# Antibody Fv design against a rice lipid-transfer protein

The target was non-specific lipid-transfer protein 2 from Oryza sativa subsp. japonica.

Target sequence (residues cited without a prefix): AGCNAGQLTVCTGAIAGGARPTAACCSSLRAQQGCFCQFAKDPRYGRYVNSPNARKAVSSCGIALPTCH

Starting Fv (heavy chain H: and light chain L:, each numbered sequentially): VH: EVQLVESGGGLVQPGGSLRLSCAASGFTFSESQMNWVRQAPGKGLEWVGEIKSDFGGGTTHYAESVKGRFTISRDDSKNSLYLQMNSLKTEDTAVYYCARTYIDDGDGYSYGLGLDPWGQGTTVTVSS VL: DIVMTQTPLSLSVTPGQPASISCKSSQSIELFDEVTFLNWVLQKPGQSPQRLIYEVSKRASGVPDRFSGSGSGTDFTLKISRVEAEDVGVYYCMQSLDLPTFGQGTKLEIK

Backbone model:
């Protein structure tokens, strides 16, 4: 299925604000898990997706972060 | 009821130091990013700095005008935010507000990261 | 830093008349092509600032519907359809995508 960065808006507090992700945010991250490298390479929002805040959020949801090439 | 109450303002000489406090109630302080914002007499609002929640590692960021002189800290066990101000200058004269970075998920889509609430402010005067 | 520029810096309005305040950001304040981090803050005389509008156009709790926000990209507008005496104060736009920055403020007065 397609990757949709718009589905990450529920995670704005965690990714941009450094807040603990909500359950809704974790569900969205899990649903988009296969897309993280595509998002990370996108110049529109890669700096936020690659940020320490985002990495903490993904990890706190129990989601393994891929190494992106 | 969500409240922020600042204290610790006063008169201080240039080069002096002062420590401001902000007492929080009515929300989970440890999960919240907090901010200091100041307003010089007759002037607009100027963001001073932030401190992230415990989840965010408690990291701080500062406006260039105060970097190296001001330090933000927090004590989550006391629901308290602090601003340590050193090497004070006359241009630091202002009302200092604490404010919470707000993340609203009540309608399923409100993540604007605005500042809400704001405290009542505490006045710092730096004068010879 | 993202610079926020407001115009006008001062307005004097007859009660019942509309008012409009412009805010321009020095760069995009949008994330995920979905969320724009533009806020409006009101400081009434003698009071602390209070949140008025978030995400460009969403009213904070208790804000009357005569206040509306709009805009996209870097250009944003706050409108008051019918100004009332209680609306006096200084209006600030603020971006919250990065380290927060405020516009210079627009003082609204009643003639």
């Amino acid at each position: 299925a397609g990757c949709n960065a718009g589905q990450l808006t529920v995670c704005t507090g965690a990714i941009a604000g450094g807040a603990r992700p909500t359950a809704a945010c974790c569900s969205s991250l899990r649903a988009q898990q296969g897309c993280f490298c595509q998002f990370a390479k996108d110049p529109r929002y890669g700096r936020y997706v690659n940020s320490p805040n985002a990495r903490k959020a993904v990890s706190s949801c129990g989601i393994a972060l891929p190494t992106c090439h | 009821e969500v409240q922020l109450v600042e204290s610790g303002g006063g008169l201080v000489q240039p080069g002096g130091s002062l420590r401001l406090s902000c007492a929080a109630s009515g929300f989970t302080f440890s999960e919240s990013q907090m901010n200091w914002v100041r307003q010089a007499p007759g002037k607009g609002l100027e963001w001073v700095g932030e401190i992230k929640s415990d989840f965010g590692g408690g990291t701080t960021h500062y406006a260039e005008s105060v970097k190296g002189r001001f330090t933000i800290s927090r004590d989550d066990s006391k629901n308290s935010l602090y601003l340590q101000m050193n090497s004070l200058k006359t241009e630091d004269t202002a009302v200092y507000y604490c404010a919470r970075t707000y993340i609203d998920d009540g309608d399923g889509y409100s993540y604007g990261l605005g500042l809400d609430p704001w405290g009542q402010g505490t006045t710092v005067t730096v004068s010879s | 830093d993202i610079v926020m520029t407001q115009t006008p810096l001062s307005l004097s309005v007859t009660p019942g008349q509309p008012a409009s305040i412009s805010c321009k950001s020095s760069q995009s304040i949008e994330l995920f092509d979905e969320v724009t981090f533009l806020n409006w803050v009101l400081q009434k005389p003698g009071q602390s600032p209070q949140r008025l509008i978030y995400e460009v156009s969403k009213r904070a709790s208790g804000v009357p519907d005569r206040f509306s926000g709009s805009g996209s990209g870097t250009d944003f507008t706050l409108k008051i359809s019918r100004v009332e005496a209680e609306d006096v104060g200084v209006y600030y736009c603020m971006q919250s995508l990065d380290l927060p920055t405020f516009g210079q403020g627009t003082k609204l007065e009643i003639k």

All structures and binding outcomes here were predicted by computer, not measured.

## The heavy-chain loops and CDR-L1

Trial 1 combined H:Q33Y, H:G56T and H:Y111H, and this binder was predicted to stick to the target far worse than the baseline, the starting design. H:Gln33 had only grazed Gly17, and H:Gly56 had brushed Gly18 and Lys56, whereas H:Tyr111 had rested against Thr9, Val10 and Thr12. The smaller, more polar histidine may have covered that patch poorly, but the variant could not be placed reliably and no single change could be blamed.

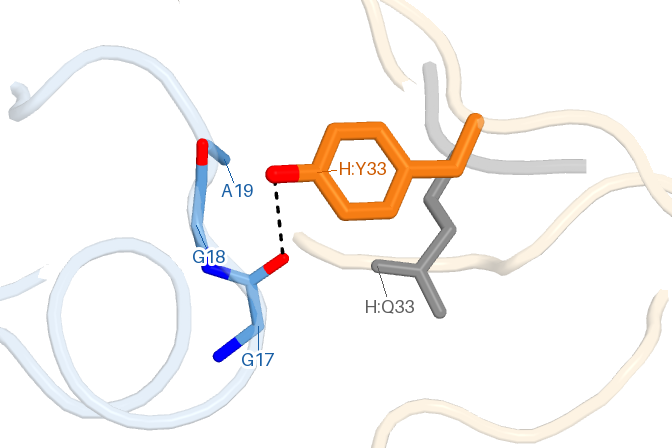
H:Q33Y beside target Gly17, Gly18 and Ala19, with the old side chain gray, the new one orange and target residues blue. In every panel, a dashed line is a polar contact in that particular model; the discussion ignores those that don't recur across predictions.

In trial 2, after H:G57W and H:Y111V, predicted binding deteriorated, and the baseline was kept. H:Gly57 had made glancing contact with Lys56, and the new contacts were uncertain. Tryptophan may have crowded a loop that relied on glycine's flexibility, or valine may have been too short to replace the tyrosine ring against Thr9, Val10 and Thr12.

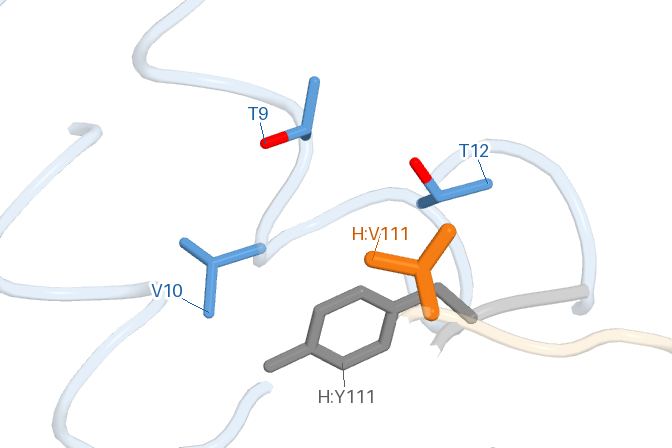
H:Y111V beside target Thr9, Val10 and Thr12.

For the H:L113I and L:F32S variant of trial 3, the interface was modelled to bind far worse, and both changes were dropped. H:Leu113 had lain against Ala16 and Gly17, and L:Phe32 against Ala5, Leu8, Thr9, Ile15 and Tyr45. No dependable arrangement emerged. A small, polar serine probably left the phenylalanine's largely hydrophobic patch uncovered, although isoleucine's different branching could also have mattered.

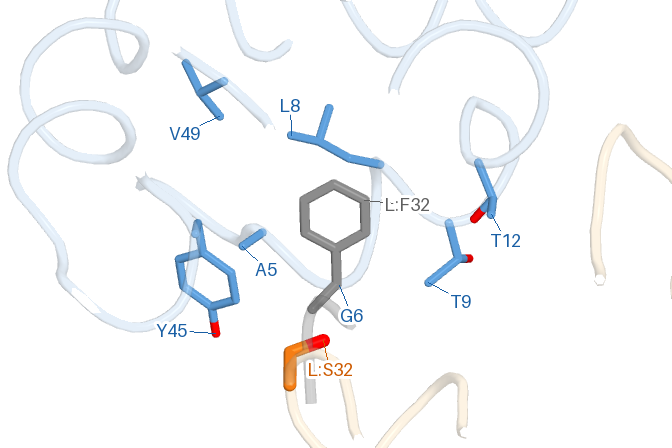
L:F32S among target Ala5, Leu8, Thr9, Tyr45 and Val49.

## Around the target's Gly17–Pro21 loop

When it came to H:G56Y, H:D107Y and L:D33V in trial 4, predicted binding got better, and all three entered the baseline. Where glycine had offered little, H:Tyr56 hydrogen-bonded to the backbone of Ala14 and Ala19 and fitted against Gly18, Ala19, Asn53 and Lys56. Small target residues leave their backbone accessible, which can suit a flat ring tipped with a hydroxyl. Ala19 also exchanged its contact with H:Phe55 for one with H:Ile103.

Neither H:Asp107 nor H:Tyr107 touched the target consistently, and L:Val33 gave up the aspartate's salt bridge to Arg44 for a faint contact with Tyr45. H:Tyr56 was thus a plausible contributor, though it was not tested alone.

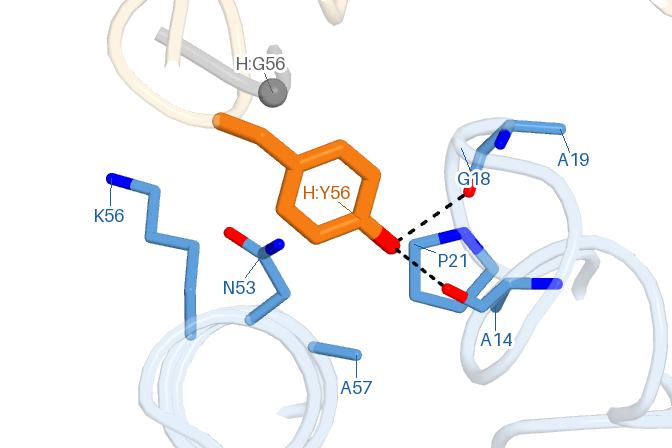
H:G56Y among target Ala14, Gly18, Ala19, Asn53 and Lys56.

The binder bearing H:Q33K and L:F37L, in trial 5, was expected to stick better than the baseline, and replaced it. H:Gln33 had skimmed Ala16, Gly17 and Gly18, while the longer lysine hydrogen-bonded to the Ala16 backbone, whose carbonyl is a natural partner for an ammonium group. L:Leu37 touched Thr12 less than phenylalanine had, but H:Leu113 and L:Leu31 now closed in on that residue. Either the bond or the repacking could have helped.

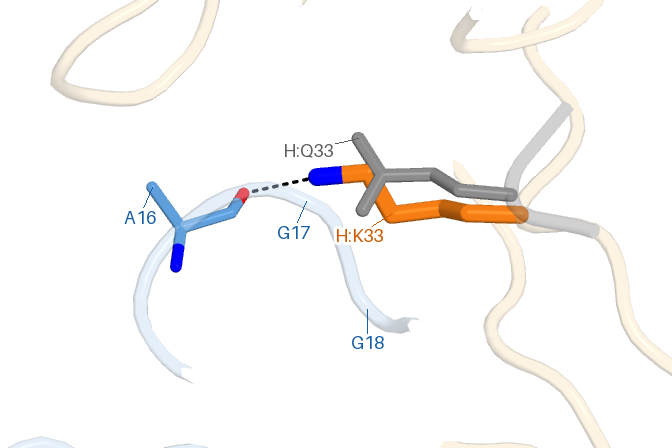
H:Q33K beside target Ala16, Gly17 and Gly18.

In trial 6, after H:K33Q, H:Y56E and L:L31M, computed binding deteriorated sharply, and the baseline stood. The changes removed the side chains bonded to the backbone of Ala14, Ala16 and Ala19, along with the leucine against Thr12 and Tyr48. The variant's position was uncertain. Charged glutamate can neither donate a hydrogen bond nor supply a ring, which may have explained part of the loss.

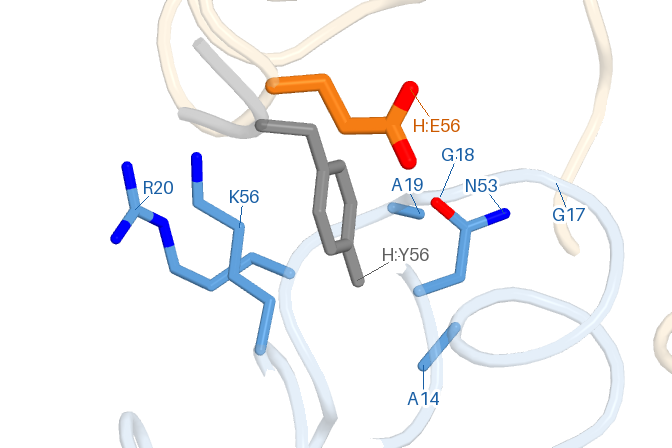
H:Y56E among target Ala14, Gly18, Ala19, Asn53 and Lys56.

For trial 7's variant, with H:Y56A, H:I103Y and H:Y111K, the interface was predicted to bind worse, and the changes were discarded. H:Ala56 retained only the Gly18 contact, H:Tyr103 kept Gly13 and Ala19 but lost Gly17, and H:Lys111 held nothing steadily where tyrosine had covered Val10 and Thr12. The binder shifted, gaining a salt bridge from L:Glu30 to Arg44 but losing one from L:Asp98 to Arg47, as well as the H:Lys33 bond. Lost aromatic packing may have outweighed the gains.

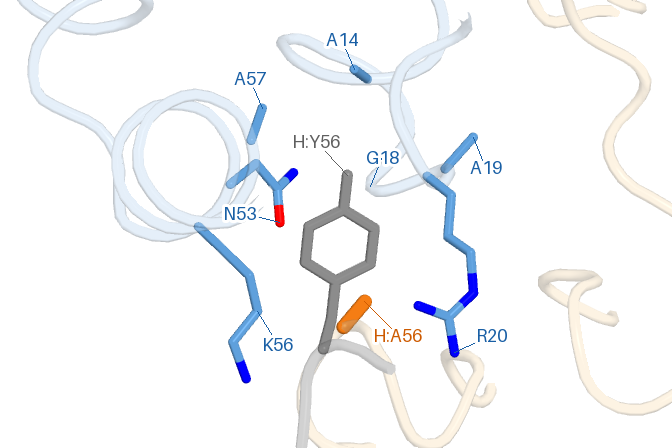
H:Y56A among target Ala14, Gly18, Ala19, Asn53 and Lys56.

## The target's arginines and Thr9–Thr12 patch

With H:E31Q and L:D98E in trial 8, modelled binding got worse, and neither was kept. Neutral H:Gln31 lost the glutamate's packing and salt bridge with Arg20, only brushing Gly18 and Ala19. L:Glu98 preserved the Arg47 salt bridge and added a hydrogen bond and packing with Tyr48. Losing the Arg20 charge pair possibly cost more than this gained, though H:Ile103 and H:Tyr111 also shed contacts.

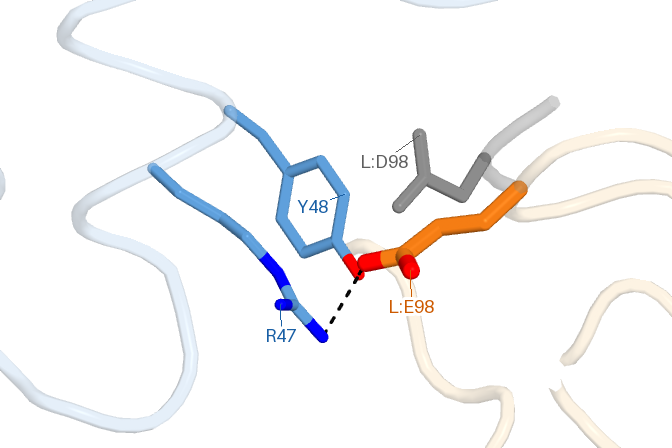
L:D98E beside target Arg47 and Tyr48.

In trial 9, the binder bearing only L:V35F was predicted to stick far worse than the baseline, so valine stayed. It had sat against Thr9, whereas phenylalanine lay against Thr12. Meanwhile H:Tyr111 lost Val10 and Thr12, and H:Lys33 lost its Ala16 bond. The larger ring seemed to compete with the heavy chain for the same surface.

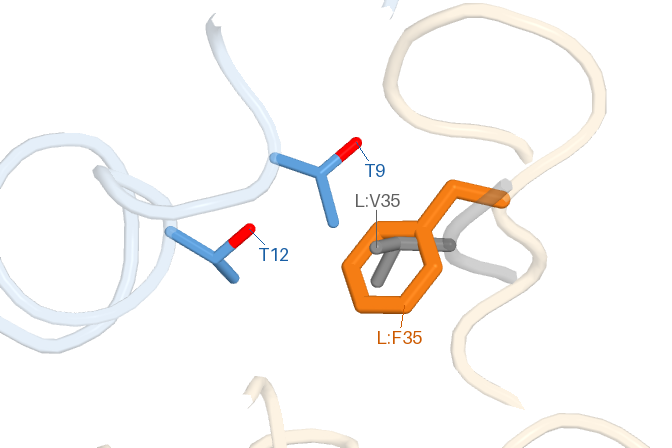
L:V35F beside target Thr9 and Thr12.

## CDR-H2 and CDR-H3

After H:K52D in trial 10, predicted binding improved, and the change joined the baseline. Lysine had scarcely met target Asn53, while aspartate hydrogen-bonded to it. A short carboxylate can accept a bond from an asparagine amide, and removing a positive charge may also have suited a target helix that carries Lys56.

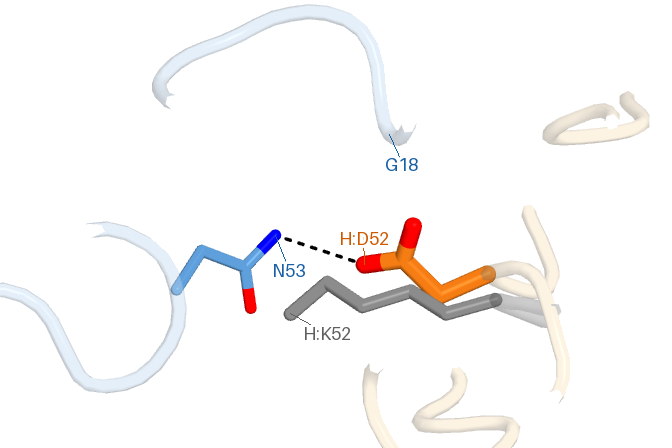
H:K52D beside target Gly18 and Asn53.

For the H:F55D variant of trial 11, the interface was computed to bind far worse, and phenylalanine was retained. Its ring had spanned Arg20, Pro21, Lys56 and Ser60, and without it no trustworthy complex emerged. Despite the nearby positive charges, this site apparently favored a broad nonpolar face against the proline and the hydrocarbon stems of arginine and lysine.

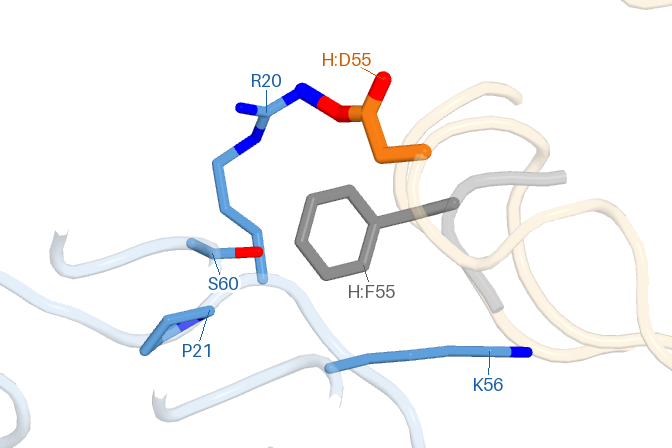
H:F55D among target Arg20, Pro21, Lys56 and Ser60.

When it came to H:Y56G, H:I103Y and H:Y111K in trial 12, predicted binding got worse, leaving the baseline unchanged. H:Gly56 lost the tyrosine's backbone bonds, H:Tyr103 lost Gly17, and H:Lys111 let go of Thr9 and Thr12. H:Lys33 switched its bond from Ala16 to Gly17, and H:Asp52 lost its bond to target Asn53. As in trial 7, removing two well-placed tyrosines was a likely cause, but the changes could not be separated.

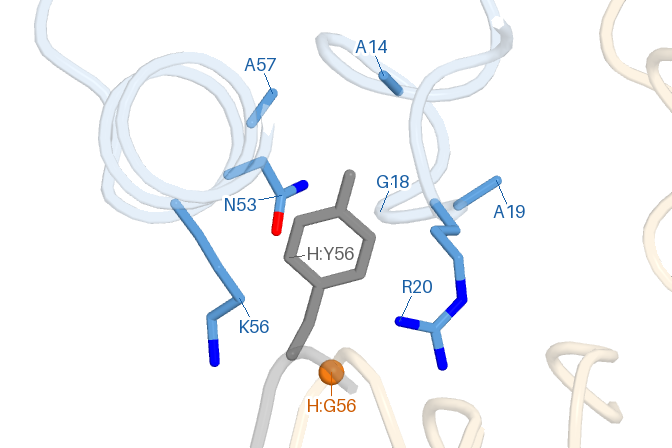
H:Y56G among target Ala14, Gly18, Ala19, Asn53 and Lys56.

The binder bearing H:S53N, in trial 13, was expected to stick slightly better, and became the baseline. Serine and asparagine both hydrogen-bonded to the Gly18 backbone, so the contacts did not explain the small gain.

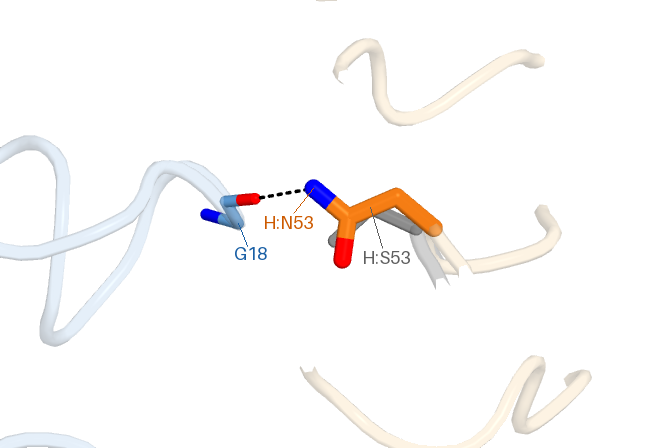
H:S53N beside target Gly18.

After H:S110L in trial 14, modelled binding remained comparable, and the change was not adopted. Serine had made no lasting contact, while leucine leaned on Thr22 and formed a backbone-to-backbone hydrogen bond with Gly13. However, H:Ile103 lost Gly13 and L:Phe32 lost Tyr45, so gains and losses may have cancelled.

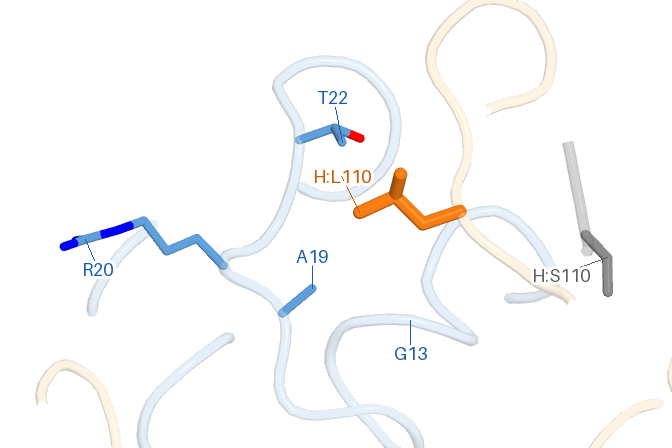
H:S110L among target Gly13, Ala19, Arg20 and Thr22, with the old binder overlaid on the new pose.

## The whole interface

The best design came from trial 13 and carried H:Q33K, H:K52D, H:S53N, H:G56Y, H:D107Y, L:D33V and L:F37L. It was predicted to bind far better than the start, with moderate confidence in the modelled interface.

Final sequence: VH: EVQLVESGGGLVQPGGSLRLSCAASGFTFSESKMNWVRQAPGKGLEWVGEIDNDFYGGTTHYAESVKGRFTISRDDSKNSLYLQMNSLKTEDTAVYYCARTYIDDGYGYSYGLGLDPWGQGTTVTVSS VL: DIVMTQTPLSLSVTPGQPASISCKSSQSIELFVEVTLLNWVLQKPGQSPQRLIYEVSKRASGVPDRFSGSGSGTDFTLKISRVEAEDVGVYYCMQSLDLPTFGQGTKLEIK

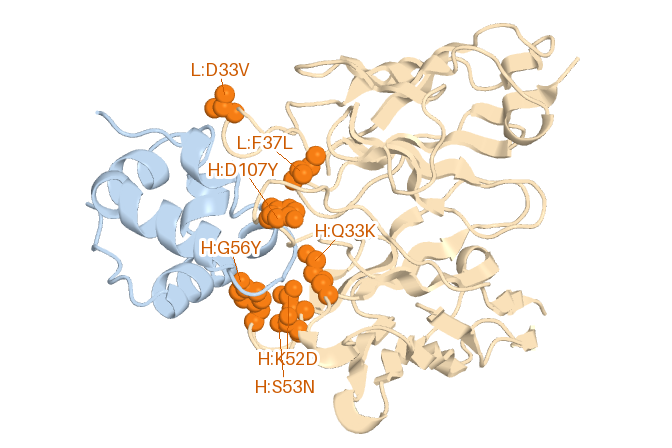
The final complex, with the target pale blue, the binder pale orange and side chains that differ from the start as orange spheres.

The predictions favored hydrogen-bonding side chains facing the target backbone from Ala14 to Ala19, supplied by H:Lys33, H:Asn53 and H:Tyr56. They also favored acids with specific partners: H:Asp52 with target Asn53 and, less certainly, H:Glu31 with Arg20 and L:Asp98 with Arg47.

Around these, the preferred designs kept aromatic cover, with H:Phe55 across Arg20, Pro21 and Lys56, and L:Phe32 on the Leu8, Ile15 and Tyr45 patch. Aliphatic H:Ile103 and H:Leu113 lay against the small residues around Gly17, and compact L:Val35 against Thr9.

The clearest things to avoid were aspartate in place of H:Phe55 and a bulky ring in place of L:Val35. Every variant that replaced H:Tyr56, H:Tyr111 or L:Phe32 was also predicted to bind worse, although those replacements always came with other changes, and H:Tyr111 was not among the final model's main contacts.